User: The target is a SpoIIAA-like protein from Neolewinella agarilytica.

Target sequence: MLIIDTSKDHIFRYVISGKLNAGDLTRYYCELEKQYQRKGRLAILVTVSAFRGYANPKALRVFLLNEYKLLSRVSHYAAVSDQSWFITAIRCLNFFLPHIRLRSFKPDQLAEAEDWLHKQTPGNSDTL

Starting binder: SPEMRIVYALAAYIALMNGKFPPKFPKFVKYAKNKSAEEALEYLIDLVEKNFEEDEEEEELLKQ

All structures and binding effects discussed here are computed predictions rather than measurements.

Binder Leu10, in helix 1, sits against the target's Phe63, Leu64, Glu67 and Tyr68. What is your verdict on L10A: a help, a hindrance or neither?

Reply: A major hindrance, by prediction. The mutant cannot be placed on the target with confidence. Alanine probably leaves a hollow where leucine fills a largely hydrophobic patch.

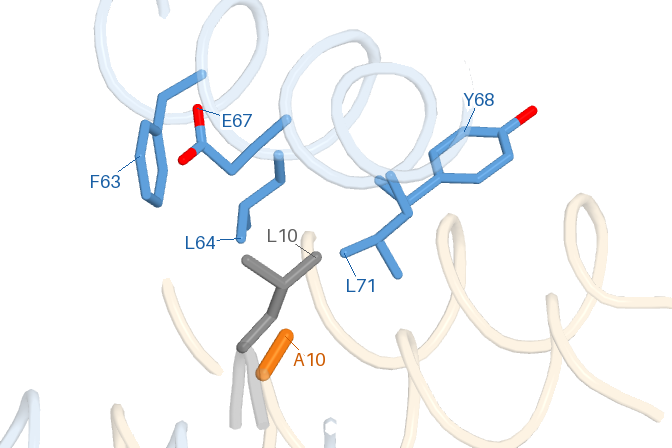
L10A near target Phe63, Leu64, Glu67, Tyr68 and Leu71, with the old side chain gray, the new one orange and target residues blue. Only one of the repeated predictions is pictured each time, with dashes for its possible hydrogen bonds; some don't hold up in repeat predictions, and the text doesn't count them.

User: Binder Ala9 touches target Phe96 and Leu97, and Leu16 touches Thr88, Ala89 and Cys92. Binder Tyr13 hydrogen-bonds to target Tyr54 and meets Phe63, Trp85 and Phe86. Would A9M/Y13F/L16M be expected to raise or lower binding relative to the parent, our best design so far?

Reply: Lower it, most likely. Met9 reaches target Leu71, Leu93 and Phe96, Phe13 lacks the hydrogen bond and touches only Phe63 and Ala89, and Met16 loses Thr88. The larger residue at 9 may shift helix 1, but no single edit can be blamed.

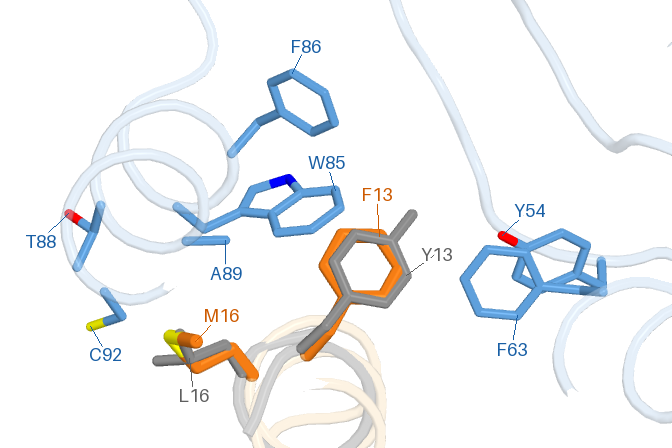
Y13F and L16M near target Tyr54, Phe63, Trp85, Phe86, Thr88, Ala89 and Cys92.

User: Binder Glu42, in helix 3, has no lasting target contact. Characterise the effect of E42M.

Reply: Neutral: predicted binding is about the same. Met42 only grazes target Arg61 and Leu65, probably burying too little surface to matter.

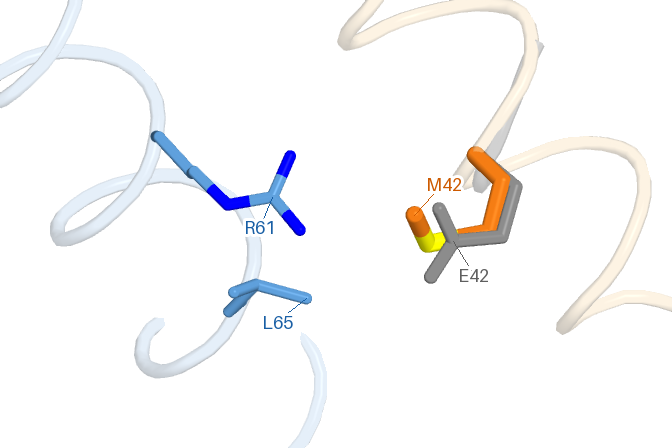
E42M beside target Arg61 and Leu65.

User: Binder Phe52, also in helix 3, lies against target Ala55, Asn56, Pro57 and Leu60. How would F52W change the interaction?

Reply: It likely wouldn't. Tryptophan keeps those partners and adds target Tyr54, while binder Val48 loses Leu64 and Glu49 loses Pro57. The gain and losses may cancel.

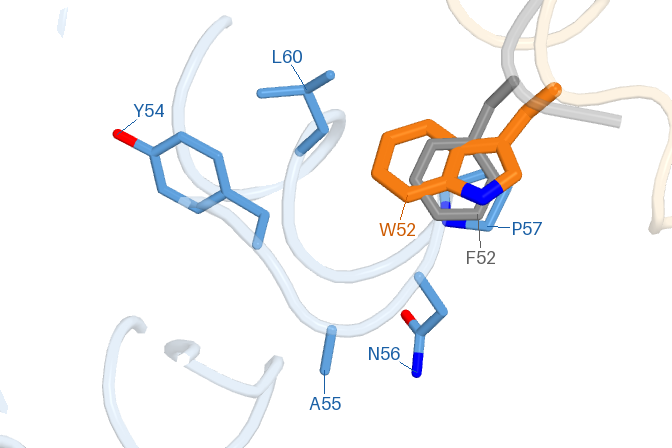
F52W beside target Tyr54, Ala55, Asn56, Pro57 and Leu60.

User: Binder Leu16 touches target Thr88, Ala89 and Cys92, Glu38 brushes Tyr68, and Glu53 has no stable partner. Claim: L16I/E38L/E53R binds better than the parent. Agree or disagree?

Reply: Disagree; it is predicted to be about equal. Ile16 adds target Trp85, Leu38 settles against Tyr68, and Arg53 finds no partner. Binder Val48 loses Leu64, perhaps offsetting the extra hydrophobic contact.

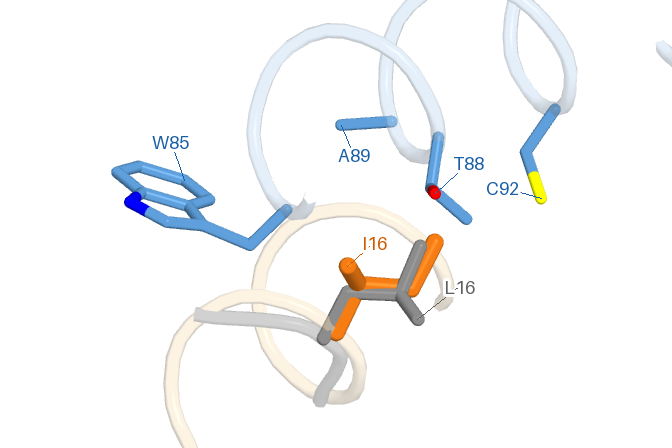
L16I near target Trp85, Thr88, Ala89 and Cys92.

User: Binder Arg5 skims target Phe96, Leu97 and Pro98, Ala9 touches Phe96 and Leu97, and Glu49 meets Pro57 and forms a salt bridge with Arg61. Does R5W/A9L/E49F help, hinder or neither?

Reply: It hinders badly in the predictions, and no reliable complex emerges. Phenylalanine cannot make the salt bridge, and the bulky residues at 5 and 9 may crowd the target around Phe96. Either could be responsible.

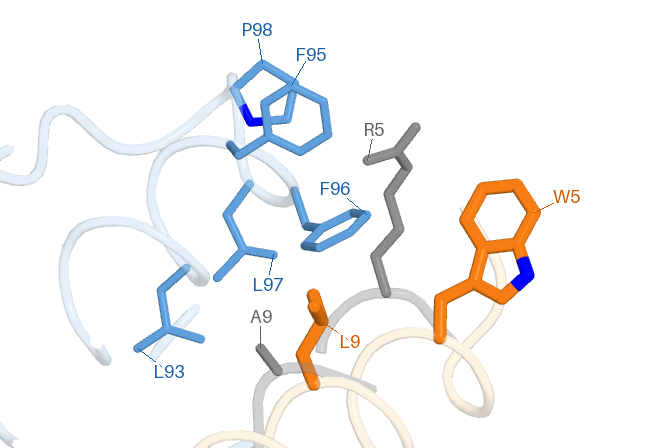
A9L and R5W near target Leu93, Phe95, Phe96, Leu97 and Pro98.

User: Binder Phe25, in helix 2, just reaches target Phe96. Should F25W raise or lower binding?

Reply: Neither; it would likely leave binding unchanged. Trp25 has no persistent target contact, so the light touch it replaces seems to contribute little.

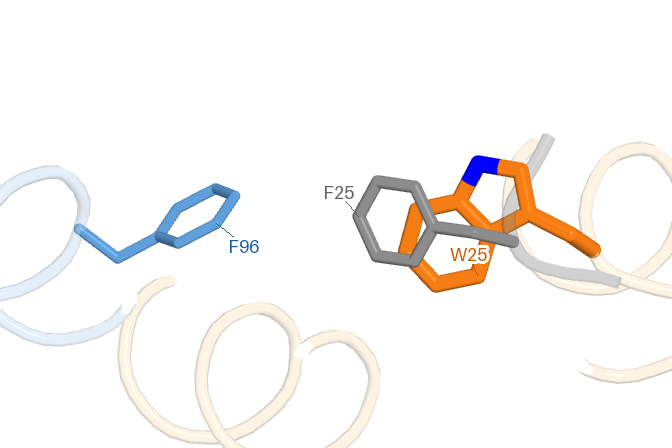
F25W with target Phe96.

User: Characterise F52Q, which replaces the binder ring lying against target Ala55, Asn56, Pro57 and Leu60.

Reply: Neutral, according to the predictions. Gln52 retains only target Asn56 and Pro57, while binder Leu41 gains Leu65 and Leu44 loses Leu64. An aromatic ring appears unnecessary beside this partly polar loop.

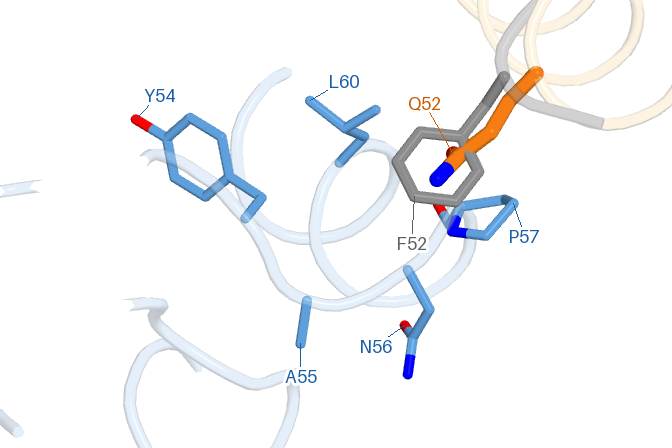
F52Q beside target Tyr54, Ala55, Asn56, Pro57 and Leu60.

User: How would F52M, at that same spot by target Ala55, Asn56, Pro57 and Leu60, change the interaction?

Reply: It is predicted to strengthen it, so this mutant becomes the parent. Met52 touches target Asn56, Pro57 and Leu60. Binder Glu42 gains a salt bridge to Arg61 and Glu49 nestles against that arginine, though Leu44 loses Leu64. Methionine, more flexible than the rings and less polar than glutamine, may let helix 3 seat better.

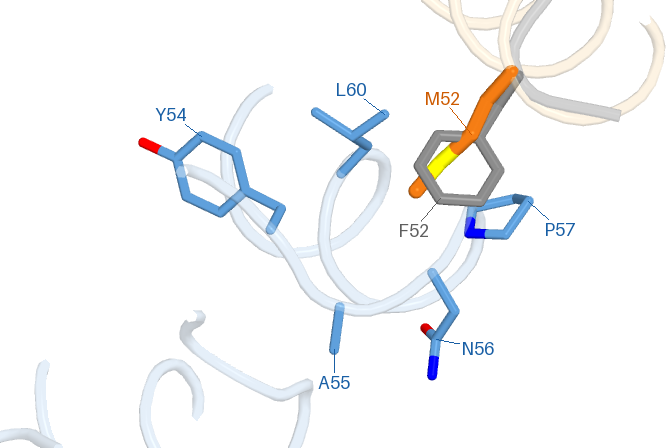
F52M beside target Tyr54, Ala55, Asn56, Pro57 and Leu60.

User: Binder Arg5 skims target Phe96, Leu97 and Pro98, Ile45 rests on Arg61, Leu64 and Leu65, and Glu49 touches Pro57 and pairs with Arg61. Claim: R5W/I45L/E49K beats the parent. Agree?

Reply: Disagree; predicted binding is far worse, with no trustworthy binding position. Lys49 would put a positive charge beside target Arg61, a plausible cause. However, this mutant and R5W/A9L/E49F both add Trp5 as well as removing Glu49, and Leu45 may also contribute.

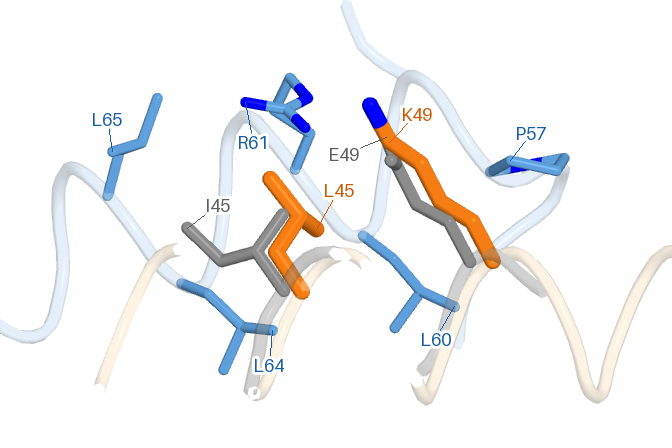
I45L and E49K laid onto the parent's pose, near target Pro57, Leu60, Arg61, Leu64 and Leu65.

User: Binder Glu3 touches target Tyr68, Met17 touches Tyr54 and Trp85, and Val48 touches Leu60 and Leu64. Your verdict on E3N/M17Q/V48A?

Reply: A predicted help, and all three edits carry forward. Asn3 stays on target Tyr68, and Ala48 keeps only Leu60. Gln17 retains its partners, adds Phe51 and hydrogen-bonds to Tyr54, while binder Tyr13 loses its own bond and contact with that residue. Glutamine may suit the site by pairing a polar tip with a stem that lies against aromatic rings, though its share of the gain is not isolated.

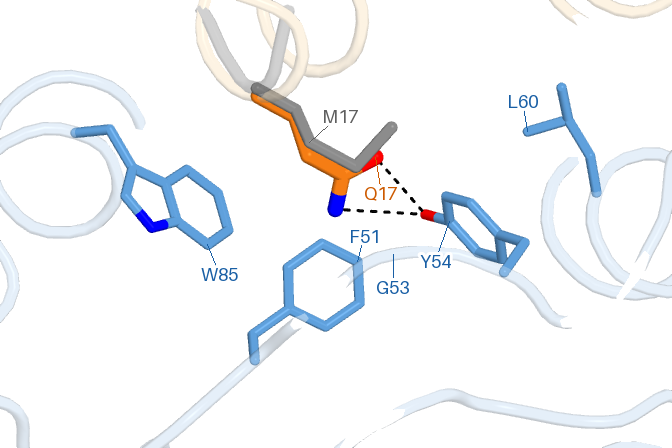
M17Q near target Phe51, Gly53, Tyr54, Leu60 and Trp85.

User: Binder Leu16 still touches target Thr88, Ala89 and Cys92. Would you expect L16A to raise or lower binding?

Reply: Neither, most likely. Ala16 keeps target Thr88 and Ala89, while binder Ala12 picks up Cys92 and Tyr13 reaches Leu93. Its neighbours seem to compensate for the smaller side chain.

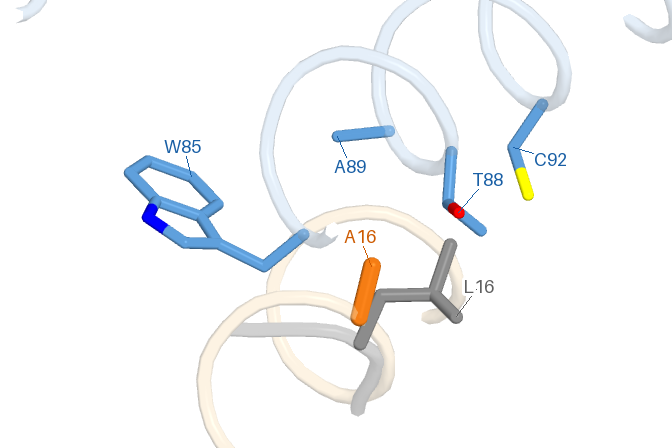
L16A near target Trp85, Thr88, Ala89 and Cys92.

User: Binder Tyr8 leans on target Phe96. Characterise the effect of Y8K.

Reply: Neutral: modelled binding holds steady. Lys8 also lies against target Phe96, and its hydrocarbon stem probably serves about as well as the ring.

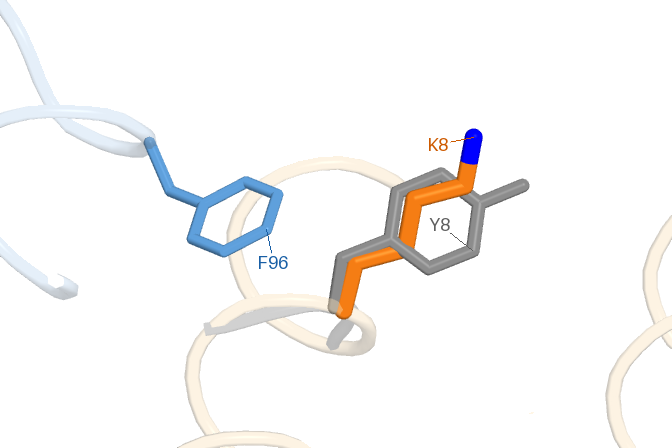
Y8K beside target Phe96.

User: Binder Pro26, in helix 2, has no regular contact with the target. How would P26L change the interaction?

Reply: It would strengthen it, the predictions say, and the edit joins the parent. Leu26 has no regular target contact either, so contacts do not explain the gain. Proline lacks the backbone hydrogen used in helical bonding, and replacing it might steady the binder's fold.

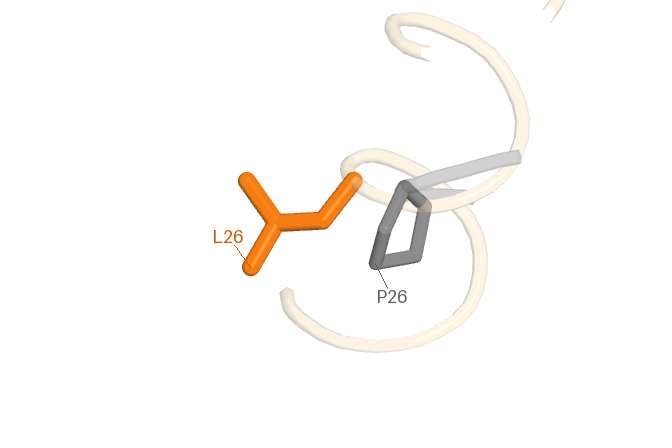
P26L with the old binder laid onto the new pose, and no target residue close enough to draw.

User: Binder Tyr13 now sits among target Phe63, Trp85, Phe86 and Ala89. Claim: Y13F binds better than the parent. Agree or disagree?

Reply: Disagree; the two are predicted to be about equal. Phe13 keeps the same partners. With its bond to target Tyr54 already gone, the hydroxyl looks dispensable, which need not hold for the starting design.

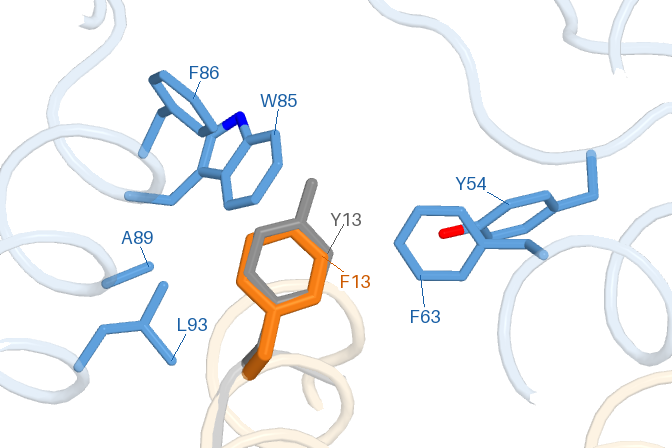
Y13F among target Tyr54, Phe63, Trp85, Phe86, Ala89 and Leu93.

User: Binder Glu53 now touches target Pro57. Is E53M a help, a hindrance or neither?

Reply: Neither, really, as modelled. Met53 only brushes target Pro57, while binder Met52 regains contact with Leu60. Position 53 is probably too peripheral for a hydrophobic side chain to pay off.

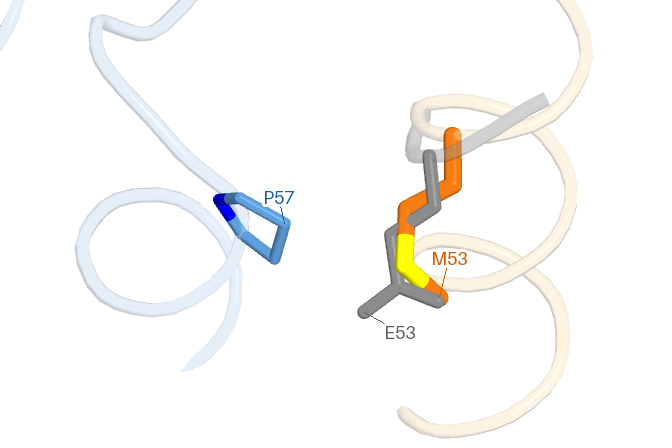
E53M beside target Pro57.

User: Binder Tyr13 meets target Phe63, Trp85, Phe86 and Ala89, Met52 meets Tyr54, Asn56 and Pro57, and Glu53 meets Pro57. Would Y13F/M52F/E53L raise or lower binding?

Reply: Neither; expect little change. Each new residue keeps its predecessor's partners. Restoring Phe52 carries no evident cost in this combination, so methionine's earlier advantage may depend on the surrounding sequence.

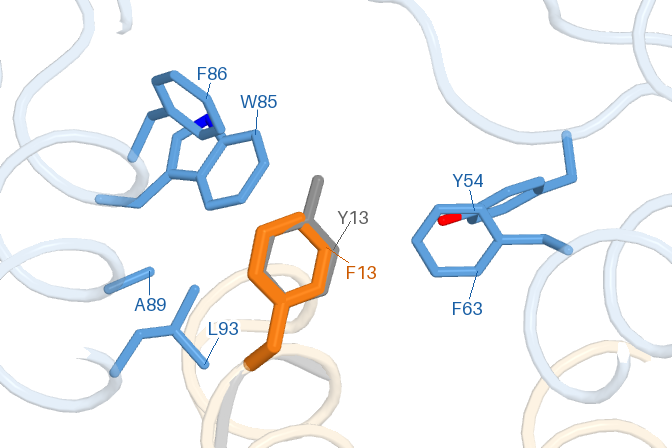
Y13F, from the combined mutant, among target Tyr54, Phe63, Trp85, Phe86, Ala89 and Leu93.

User: Binder Leu16 touches target Thr88, Ala89 and Cys92, Phe25 now rests on Phe96, and Ala48 touches Leu60. Characterise L16V/F25K/A48D.

Reply: Unfavourable: predicted binding suffers. Val16 trades target Cys92 for Trp85, Lys25 leaves Phe96, and Asp48 only skims Leu60 and Leu64. Binder Tyr13 also loses Trp85, and Leu44 loses Leu64. A charge facing leucines is a reasonable suspect, since positions 16 and 25 tolerate other edits, but this mutant cannot separate the causes.

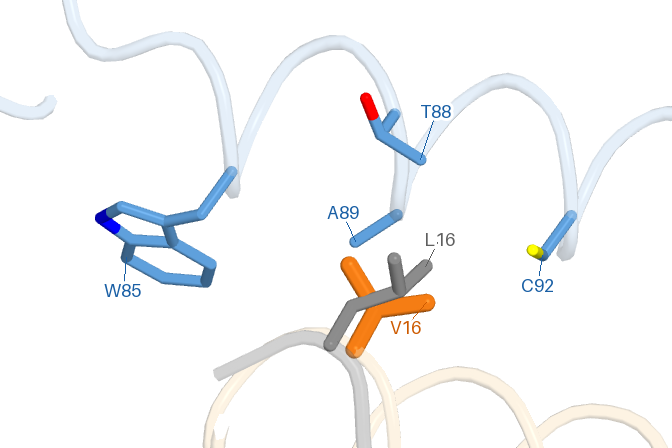
L16V near target Trp85, Thr88, Ala89 and Cys92.

User: Which design is best overall?

Reply: The one carrying E3N/M17Q/P26L/V48A/F52M, which is predicted to bind far better than the start and has a confidently modelled interface.

Its sequence: SPNMRIVYALAAYIALQNGKFPPKFLKFVKYAKNKSAEEALEYLIDLAEKNMEEDEEEEELLKQ

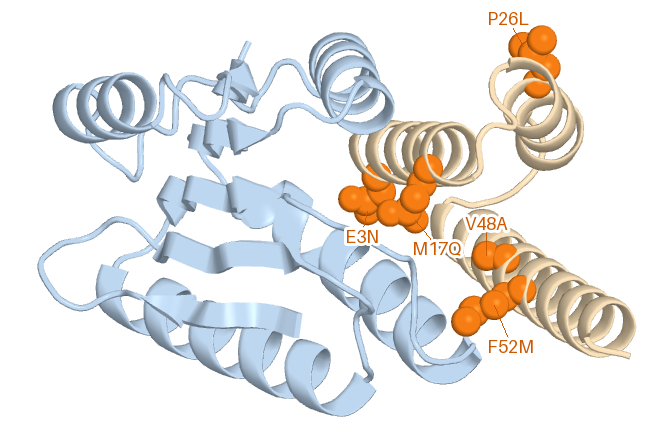
The final complex, with the target pale blue, the binder pale orange and side chains that differ from the start as orange spheres.

User: What does this target want from a binder?

Reply: The predictions favour a hydrophobic face across helices 1 and 3. Binder position 10 has the clearest need for bulk, with leucine against target Leu64, Glu67, Tyr68 and Leu71. An aromatic at 13, tyrosine or phenylalanine, fits among Phe63, Trp85, Phe86 and Ala89. Binder Ile6, Val7 and Leu41 cover Tyr68, while Ile14, Leu44 and Ile45 cover Leu64, though none of these is tested alone.

The favoured polar contacts are binder Gln17 bonding to target Tyr54, and the acidic Glu42, Asp46 and Glu49 pairing with Arg61, although Glu42 is replaceable in the starting design. Methionine suits binder position 52 in at least one context, alanine suffices at 48, and leucine is preferred over proline at 26. Positions 8, 16, 25 and 53 allow some variety.

Above all, the predictions argue against trimming binder Leu10 to alanine. Less certainly, because these edits appear only in combinations, they discourage tryptophan at 5, larger residues at 9, aspartate at 48 and removing the negative charge at 49.